Target, an Arm DNA-binding domain-containing protein from Hyphomicrobiales: MARHKLADSKIKSLTKPGVYGDGDGLYLRVQPSGSRSWVFIWRRFGTRREMGFGPYGSGSGHVSLAAARIKAEEARAIVGVGGEPYPHRSDH

Starting binder, a nanobody (VHH) of 126 residues: QVQLQESGGGLVMTGGSLRLSCAVSGRTLSSFNVAWFRQAPGKEREFVSGMFARTGLSYSADSVKDRFTISRDKTKNTVYLQMNSLKPEDTAVYYCAAREYRPGARLGRTSVMDYWGQGTQVTVSS

Both chains are numbered sequentially from the first residue shown, so the binder's numbers do not follow an antibody scheme. The structures and the verdicts on binding are all computed from models; nothing here is measured.

The site on the target combines a helix, a strand surface and a loop. The helix offers Ile70, Lys71, Glu74, Ala75 and Ile78, a mix of greasy and charged side chains. The strands add Arg44 and Met51, and the loop brings Glu84, Pro85, Tyr86 and His88. The starting nanobody meets this surface mainly with CDR2 and the framework just after it. Phe52, Arg54, Thr55, Leu57 and Tyr59 of the binder lie against the helix, while Ser49, Ser58, Ser60 and the backbone of the binder's Ile70 hydrogen-bond to the target's Tyr86. Binder Asp62 and Lys65 form salt bridges with target Arg44 and Glu84. This starting design is the first current lead.

The first mutant carries two CDR2 swaps, Gly56 to Leu and Tyr59 to Met. It is predicted to bind about as well as the current lead, which stays in place. Gly56 only grazes target His88, and Leu56 adds no more than a light touch on Tyr86. Tyr59 rests on Ile78; Met59 keeps that contact and reaches Val81. Elsewhere, Leu57 gains Lys71 but gives up Ile78 and Pro85, Ala105 gains Glu74, and Ser49 loses its hydrogen bond to Tyr86. The gains and losses may simply offset each other.

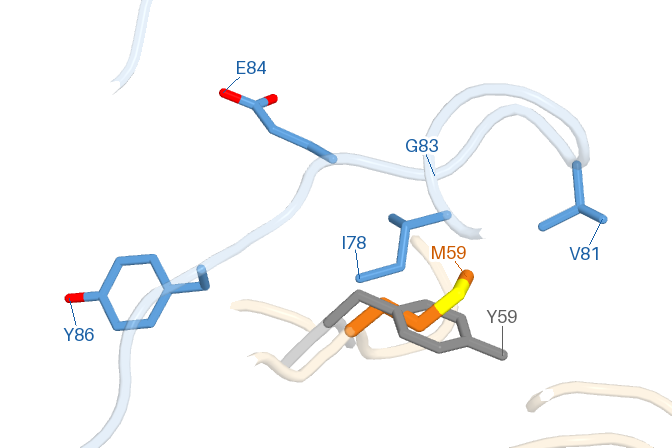
Tyr59 to Met in close-up, with the old side chain in gray, the new one in orange and target residues Ile78, Val81, Gly83, Glu84 and Tyr86 in blue. These views use one predicted model apiece and draw its polar contacts as dashes; the text follows the consensus of the predictions, so the two can differ.

The next mutant has a single swap, Leu57 to Pro. It is a far poorer predicted binder, so the current lead stands. Leu57 sits in CDR2 and fills a largely greasy patch made by target Met51, Ala75, Ile78 and Pro85, with Glu74 alongside. The model cannot place Pro57 with confidence, so its contacts cannot be read. Proline is nonpolar too, but its short, rigid ring probably cannot replace leucine's flexible side chain.

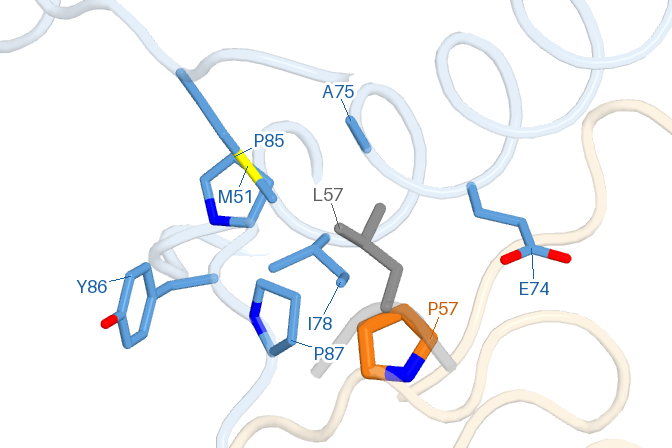
Leu57 to Pro, with target residues Met51, Glu74, Ala75, Ile78, Pro85, Tyr86 and Pro87.

Leu57 changes again in the following mutant, this time to Gln, together with Tyr101 to Phe in CDR3. The pair is predicted to impair binding severely, and neither swap is kept. Leu57 has the greasy contacts just described, whereas Tyr101 merely brushes target Glu74. Neither new residue settles into a reliable position. Glutamine's polar side chain is a likely mismatch for the patch under Leu57, but the two swaps come together, so the share owed to Phe101 remains unknown.

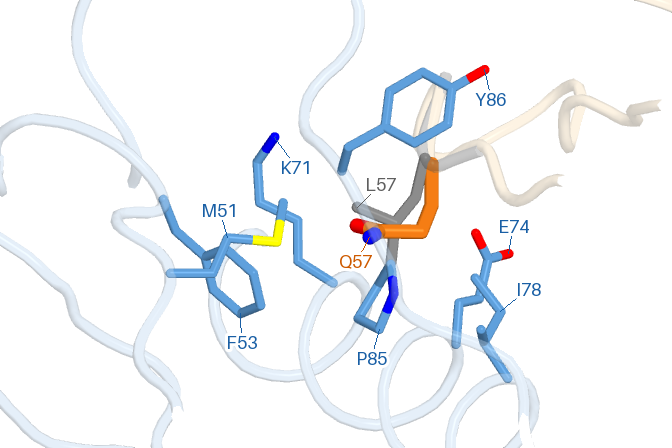
Leu57 to Gln, laid onto the earlier design's pose, with target residues Met51, Phe53, Lys71, Glu74, Ile78, Pro85 and Tyr86.

Another mutant replaces Phe52 with Asn. This one is expected to be a far weaker binder than the current lead, which does not change. Phe52, in CDR2, lays its ring against Glu74 and Ile78 on the target's helix. No trustworthy placement emerges for Asn52. Asparagine is smaller and polar, so it probably loses much of the packing that an aromatic ring gives against Ile78.

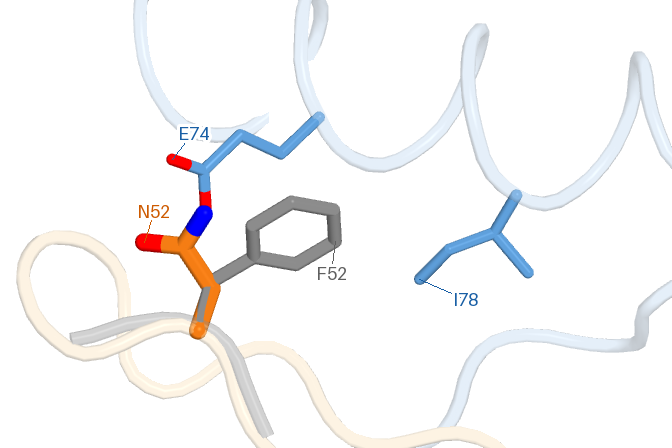
Phe52 to Asn, laid onto the earlier design's pose, with target residues Glu74 and Ile78.

Next come Gly56 to Arg and Tyr59 to Lys, made together. Binding is predicted to be far worse, and the current lead is retained. In that lead, Gly56 lightly touches His88 and Tyr59 covers Ile78. The model is unsure where either new side chain goes. One plausible reason for the drop is that a charged lysine suits greasy Ile78 less well than tyrosine's ring does, though Arg56 may contribute just as much.

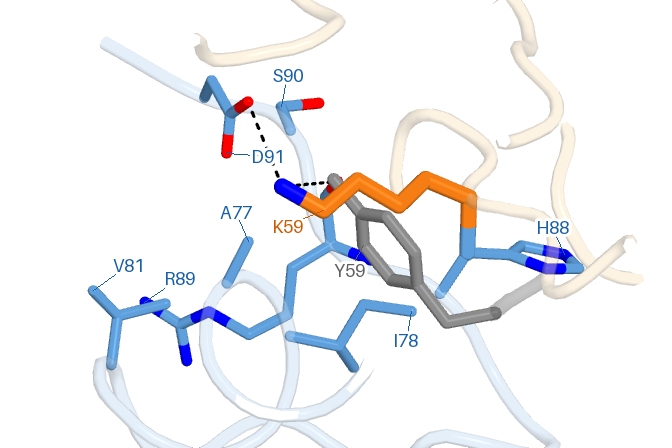
Tyr59 to Lys, with target residues Ala77, Ile78, Val81, His88, Arg89, Ser90 and Asp91.

The mutant after that pairs Ser58 to Asp with Tyr59 to Asn. It is predicted to bind far more weakly than the current lead, and both swaps are dropped. Ser58 shares backbone hydrogen bonding with target Tyr86 and also packs against it; its neighbor Tyr59 covers Ile78. Neither Asp58 nor Asn59 has a dependable modelled position. A charge beside Tyr86 and a short amide beside Ile78 look like poor replacements, but nothing here separates the two effects.

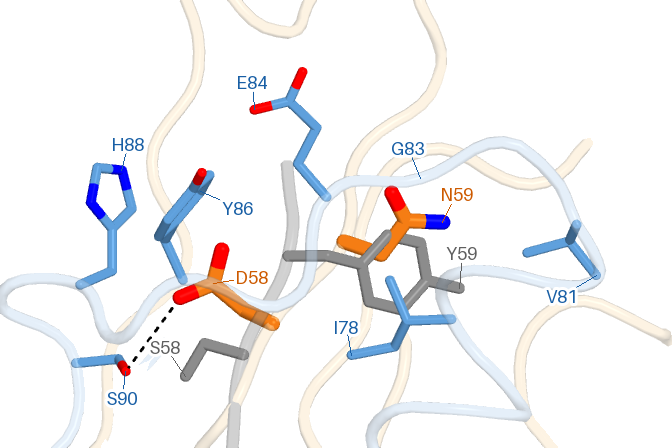
Ser58 to Asp and Tyr59 to Asn, with target residues Ile78, Val81, Gly83, Glu84, Tyr86, His88 and Ser90.

Ser58 is also the site of the next swap, to Pro, with nothing else altered. The result is a far poorer predicted binder, and the current lead continues unchanged. What is at stake is the same backbone pairing and packing with target Tyr86. Pro58 cannot be positioned with any certainty. Proline has a rigid ring and lacks the backbone N–H of other residues, so it is probably ill suited to a position that relies on backbone hydrogen bonding.

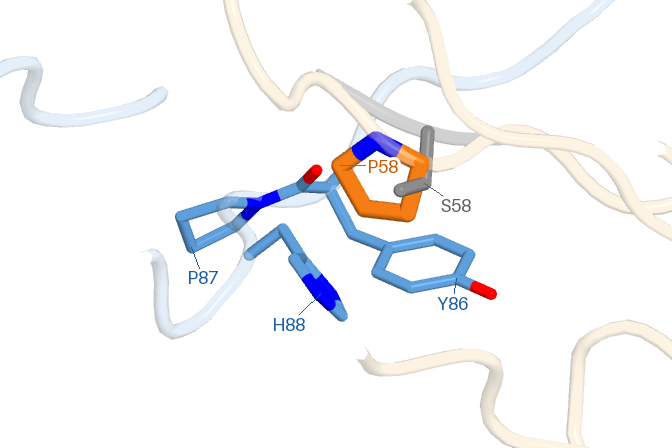
Ser58 to Pro, laid onto the earlier design's pose, with target residues Tyr86, Pro87 and His88.

A further mutant takes Leu57 to Arg. It is predicted to bind worse than the current lead, though the drop is smaller than for the mutants carrying Pro57 or Gln57. The lead keeps its leucine. That leucine contacts Met51, Glu74, Ala75, Ile78 and Pro85, and the model gives no firm location for Arg57. Glu74 could in principle attract a positive charge, but most of this patch is nonpolar, which probably makes arginine a poor trade.

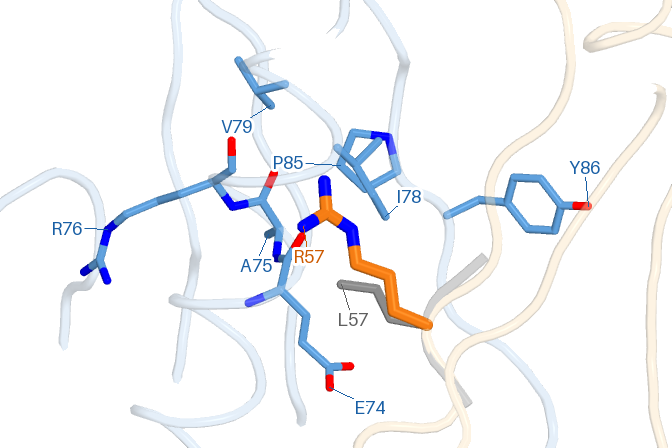
Leu57 to Arg, laid onto the earlier design's pose, with target residues Glu74, Ala75, Arg76, Ile78, Val79, Pro85 and Tyr86.

Thr55 to Lys is the one swap in the next mutant. It is predicted to impair binding by a large margin, so Thr55 remains in the lead. This CDR2 threonine packs against target Ile70, Lys71 and Glu74 and hydrogen-bonds to Glu74. Lys55 has no settled position in the model. A likely problem is that the swap brings a second positive charge close to target Lys71.

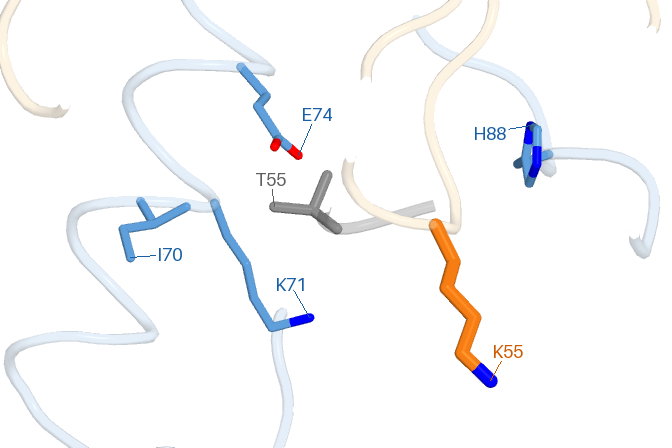
Thr55 to Lys, with target residues Ile70, Lys71, Glu74 and His88.

The same swap, Thr55 to Lys, returns in combination with Tyr59 to Val. This mutant is expected to be a far weaker binder than the current lead, and neither change is adopted. Thr55 again stands to lose its contacts with Ile70, Lys71 and Glu74, and Tyr59 its packing on Ile78. Both replacements are placed without confidence. Since Lys55 alone already brings a large predicted loss, it probably accounts for much of this one; Val59 does not rescue it, and its own effect cannot be judged.

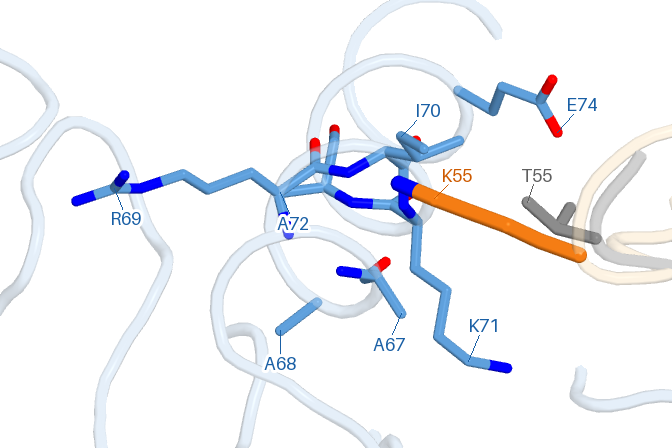
Thr55 to Lys, laid onto the earlier design's pose, with target residues Ala67, Ala68, Arg69, Ile70, Lys71, Ala72 and Glu74.

Phe52 to Tyr is the only swap in the mutant that follows. It is a better predicted binder and becomes the current lead. Tyr52 keeps the contacts of Phe52, packing on Glu74 and Ile78. Farther away, Tyr59 now reaches Val81 and Pro103 comes to rest on Glu74. Tyrosine retains the aromatic ring and adds a hydroxyl, which may suit a spot where a greasy residue and a charged one sit together, although no new hydrogen bond appears at this position.

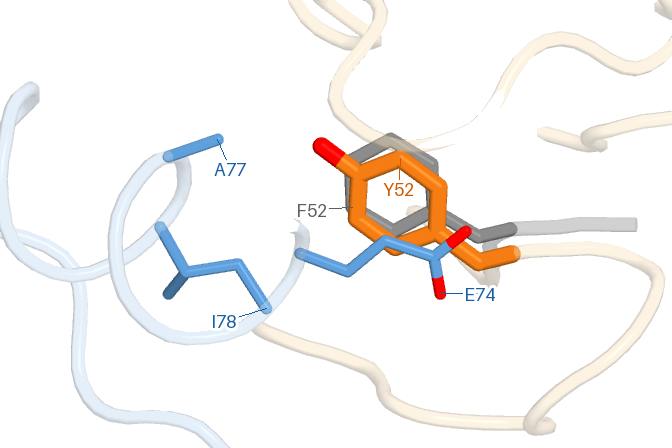
Phe52 to Tyr, with target residues Glu74, Ala77 and Ile78.

On this new lead, one mutant changes Gly56 to Lys. It is predicted to bind more weakly, and the glycine stays. In the lead, Gly56 pairs backbone to backbone with target His88. Lys56 preserves that pairing and packs on His88 as well. The backbones of Arg72 and Gly104 also gain hydrogen bonds, to His88 and Glu74. Against this, Thr69 loses its packing on Tyr86 and Arg89, and Pro103 comes away from Glu74. Those losses may matter, but the contacts alone do not settle why the prediction falls.

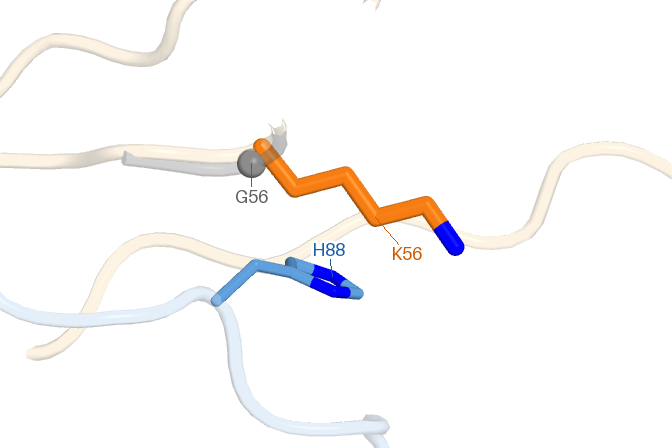
Gly56 to Lys, with target residue His88.

Two arginines change in the next mutant, Arg54 to Lys in CDR2 and Arg102 to Gly in CDR3. The combination is a poorer predicted binder than the current lead, which is left as it was. Arg54 packs against target Ile70, while Lys54 scarcely reaches it. Residue 102 has no lasting contact with the target either before or after. The weakened packing on Ile70 is the visible candidate for the loss, but the swaps are not tested apart.

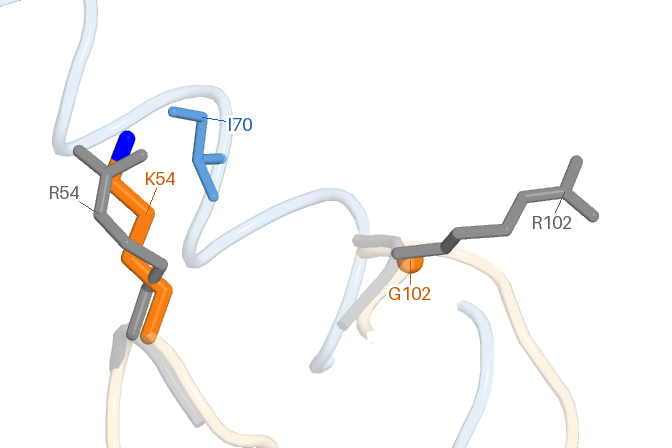
Arg54 to Lys and Arg102 to Gly, with target residue Ile70.

Ser58 to Ala and Pro103 to Val make up the following mutant. It is predicted to bind better, and both swaps pass into the current lead. Ala58 preserves the backbone pairing and the packing with Tyr86 that Ser58 had. Val103, in CDR3, touches Ile70, Glu73 and Glu74, where Pro103 met only Glu74. The backbone of Gly104 also gains a hydrogen bond to Glu74, while Thr55 loses packing on Glu74 and Thr69 loses Arg89. The broader contact at position 103 may help, but no mutant separates it from Ala58.

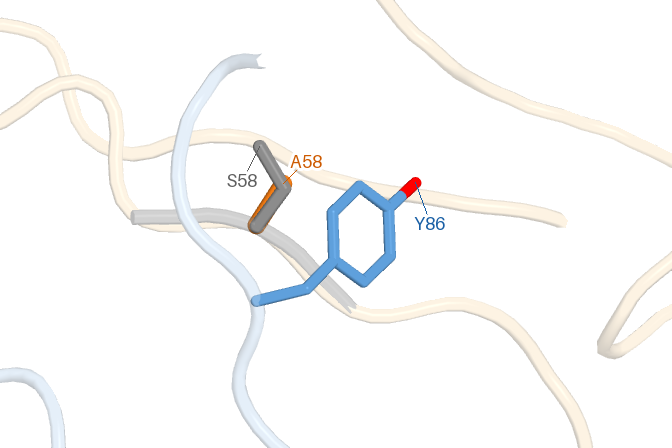
Ser58 to Ala, with target residue Tyr86.

Larger aromatic side chains enter CDR2 in the next mutant, through Tyr52 to Trp and Arg54 to Tyr. Binding is predicted to be far worse, and the current lead holds. Trp52 keeps Glu74 and Ile78 and adds Ala77. Tyr54 keeps Ile70, adds Ala67 and Lys71, and gains a backbone hydrogen bond to Glu74. Yet the whole binder shifts on the target. Thr55 gains a backbone hydrogen bond and packing at Glu74 but leaves Ile70, Leu57 trades Lys71 for Ile78, and Gly56 loses its pairing with His88. The added bulk may cost more in fit than it gains in local contact; the two swaps cannot be weighed separately.

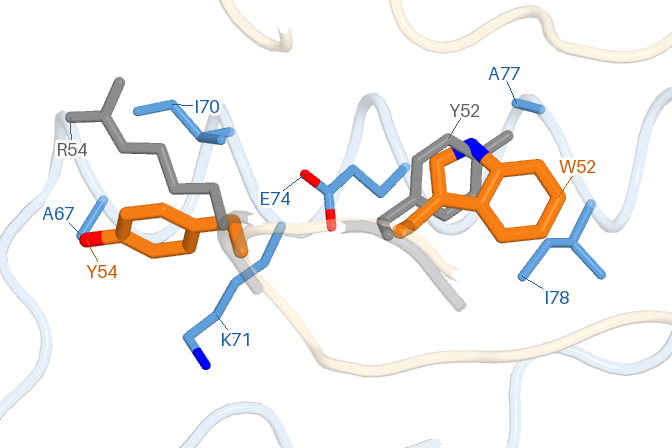
Tyr52 to Trp and Arg54 to Tyr, with target residues Ala67, Ile70, Lys71, Glu74, Ala77 and Ile78.

Position 52 is altered once more, from Tyr back to Phe, in an otherwise unchanged lead. This mutant is predicted to bind worse, so Tyr52 stays. Phe52 still packs on Glu74 and Ile78. Thr55 regains packing on Glu74, but Val103 loses Ile70 and the backbone of Gly104 loses its hydrogen bond to Glu74. The hydroxyl is the only chemical difference between the two side chains, so it probably matters here, in line with the improvement predicted when it was first added.

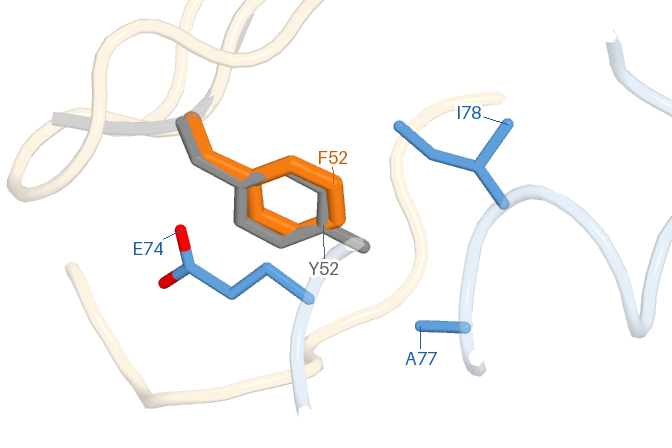
Tyr52 to Phe, with target residues Glu74, Ala77 and Ile78.

The next mutant swaps Thr55 to Val. It is a far poorer predicted binder than the current lead, and the threonine is kept. Thr55 packs on Ile70 and Lys71 and hydrogen-bonds to Glu74. Val55 packs on all three target residues and gains a backbone hydrogen bond to Lys71, but the bond to Glu74 is gone, and Leu57 loses its contact with Lys71. Valine is close to threonine in size but has no hydroxyl, so the lost polar contact with Glu74 is the likely cost.

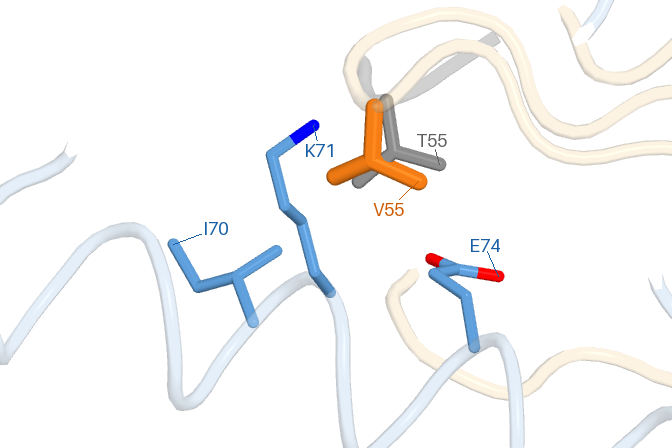
Thr55 to Val, with target residues Ile70, Lys71 and Glu74.

In CDR3, another mutant replaces Gly108 with Asn. It is predicted to improve binding and takes over as the current lead. Gly108 has no steady contact with the target, whereas Asn108 packs on Val81, near the end of the helix. Tyr59 also gains contact with Gly83 in the loop beyond. The likely benefit is plain: asparagine has a side chain to offer where glycine has none.

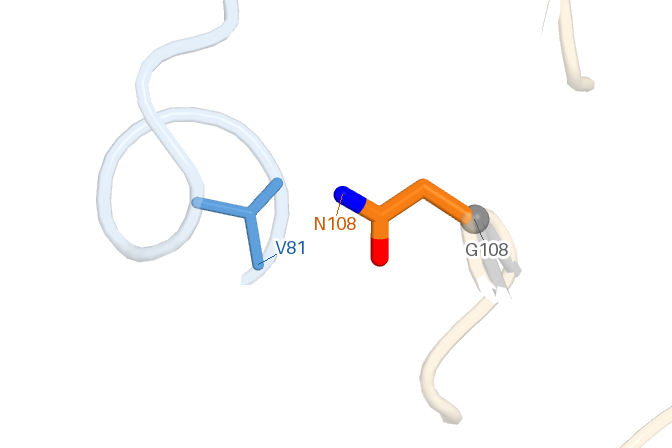
Gly108 to Asn, with target residue Val81.

One more CDR3 mutant carries Gly104 to Glu. It is expected to be a far weaker binder, and the current lead is not replaced. The backbone of Gly104 hydrogen-bonds to target Glu74. With Glu104 that bond disappears, the new side chain lies close to target Glu73, and Val103 loses its contact with Ile70. Two negative charges near each other probably repel, which makes this a poor place for an acid.

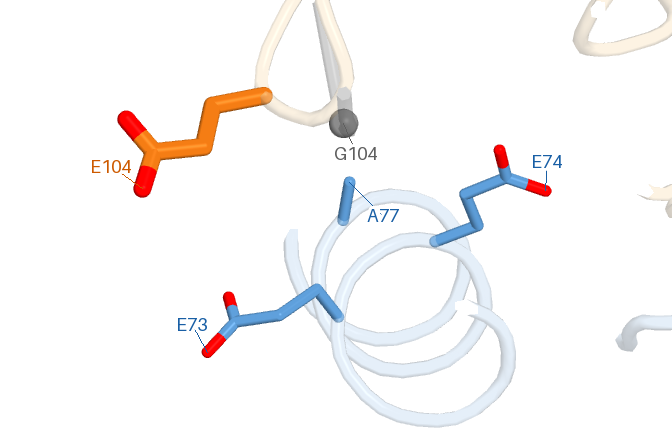
Gly104 to Glu, with target residues Glu73, Glu74 and Ala77.

The overall best is therefore the lead that carries Phe52 to Tyr, Ser58 to Ala, Pro103 to Val and Gly108 to Asn. It is predicted to bind far better than the starting design, and the model is confident of its interface.

Best design: QVQLQESGGGLVMTGGSLRLSCAVSGRTLSSFNVAWFRQAPGKEREFVSGMYARTGLAYSADSVKDRFTISRDKTKNTVYLQMNSLKPEDTAVYYCAAREYRVGARLNRTSVMDYWGQGTQVTVSS

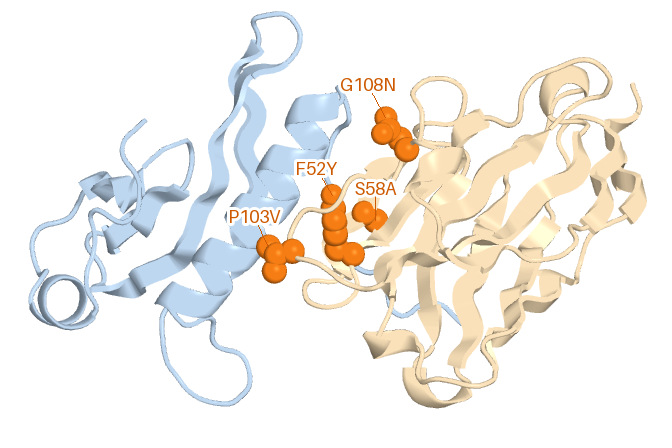
The whole final complex, with the target in pale blue, the binder in pale orange and the side chains that differ from the start shown as orange spheres.

For this target, the predictions favor a binder that lays CDR2 along the helix and loop and lets CDR3 add contacts at the helix. Position 52 favors tyrosine: phenylalanine is predicted to be weaker in both comparisons, asparagine much weaker, and tryptophan fails in company with Tyr54. Position 55 favors threonine, small and able to hydrogen-bond to Glu74; lysine and valine each bring a large predicted loss. Position 57 favors leucine against Met51, Ala75 and the greasy part of Lys71, and proline, arginine and, alongside Phe101, glutamine all do worse.

Position 58 needs to preserve the backbone pairing with Tyr86. Alanine does so within an improved pair, while proline is strongly disfavored and aspartate fails alongside Asn59. Position 59 appears to want a sizeable side chain over Ile78 and Val81. Tyrosine serves well and methionine is tolerated together with Leu56, but lysine, asparagine and valine appear only in losing pairs. Glycine remains the safest choice at 56, where lysine alone is predicted to be weaker. Arg54 is best kept for its packing on Ile70, though both of its replacements came with other swaps.

In CDR3, valine at 103 and asparagine at 108 add contacts with the helix, the first with its credit shared with Ala58. Glycine at 104 lets the backbone meet Glu74, and an acid there, near Glu73, is best avoided. Around this core, Ser49, Ser60 and the binder's Ile70 backbone hold Tyr86, while Asp62 pairs with Arg44 and Lys65 with Glu84. None of these five was varied, so keeping them is a matter of caution rather than a tested lesson.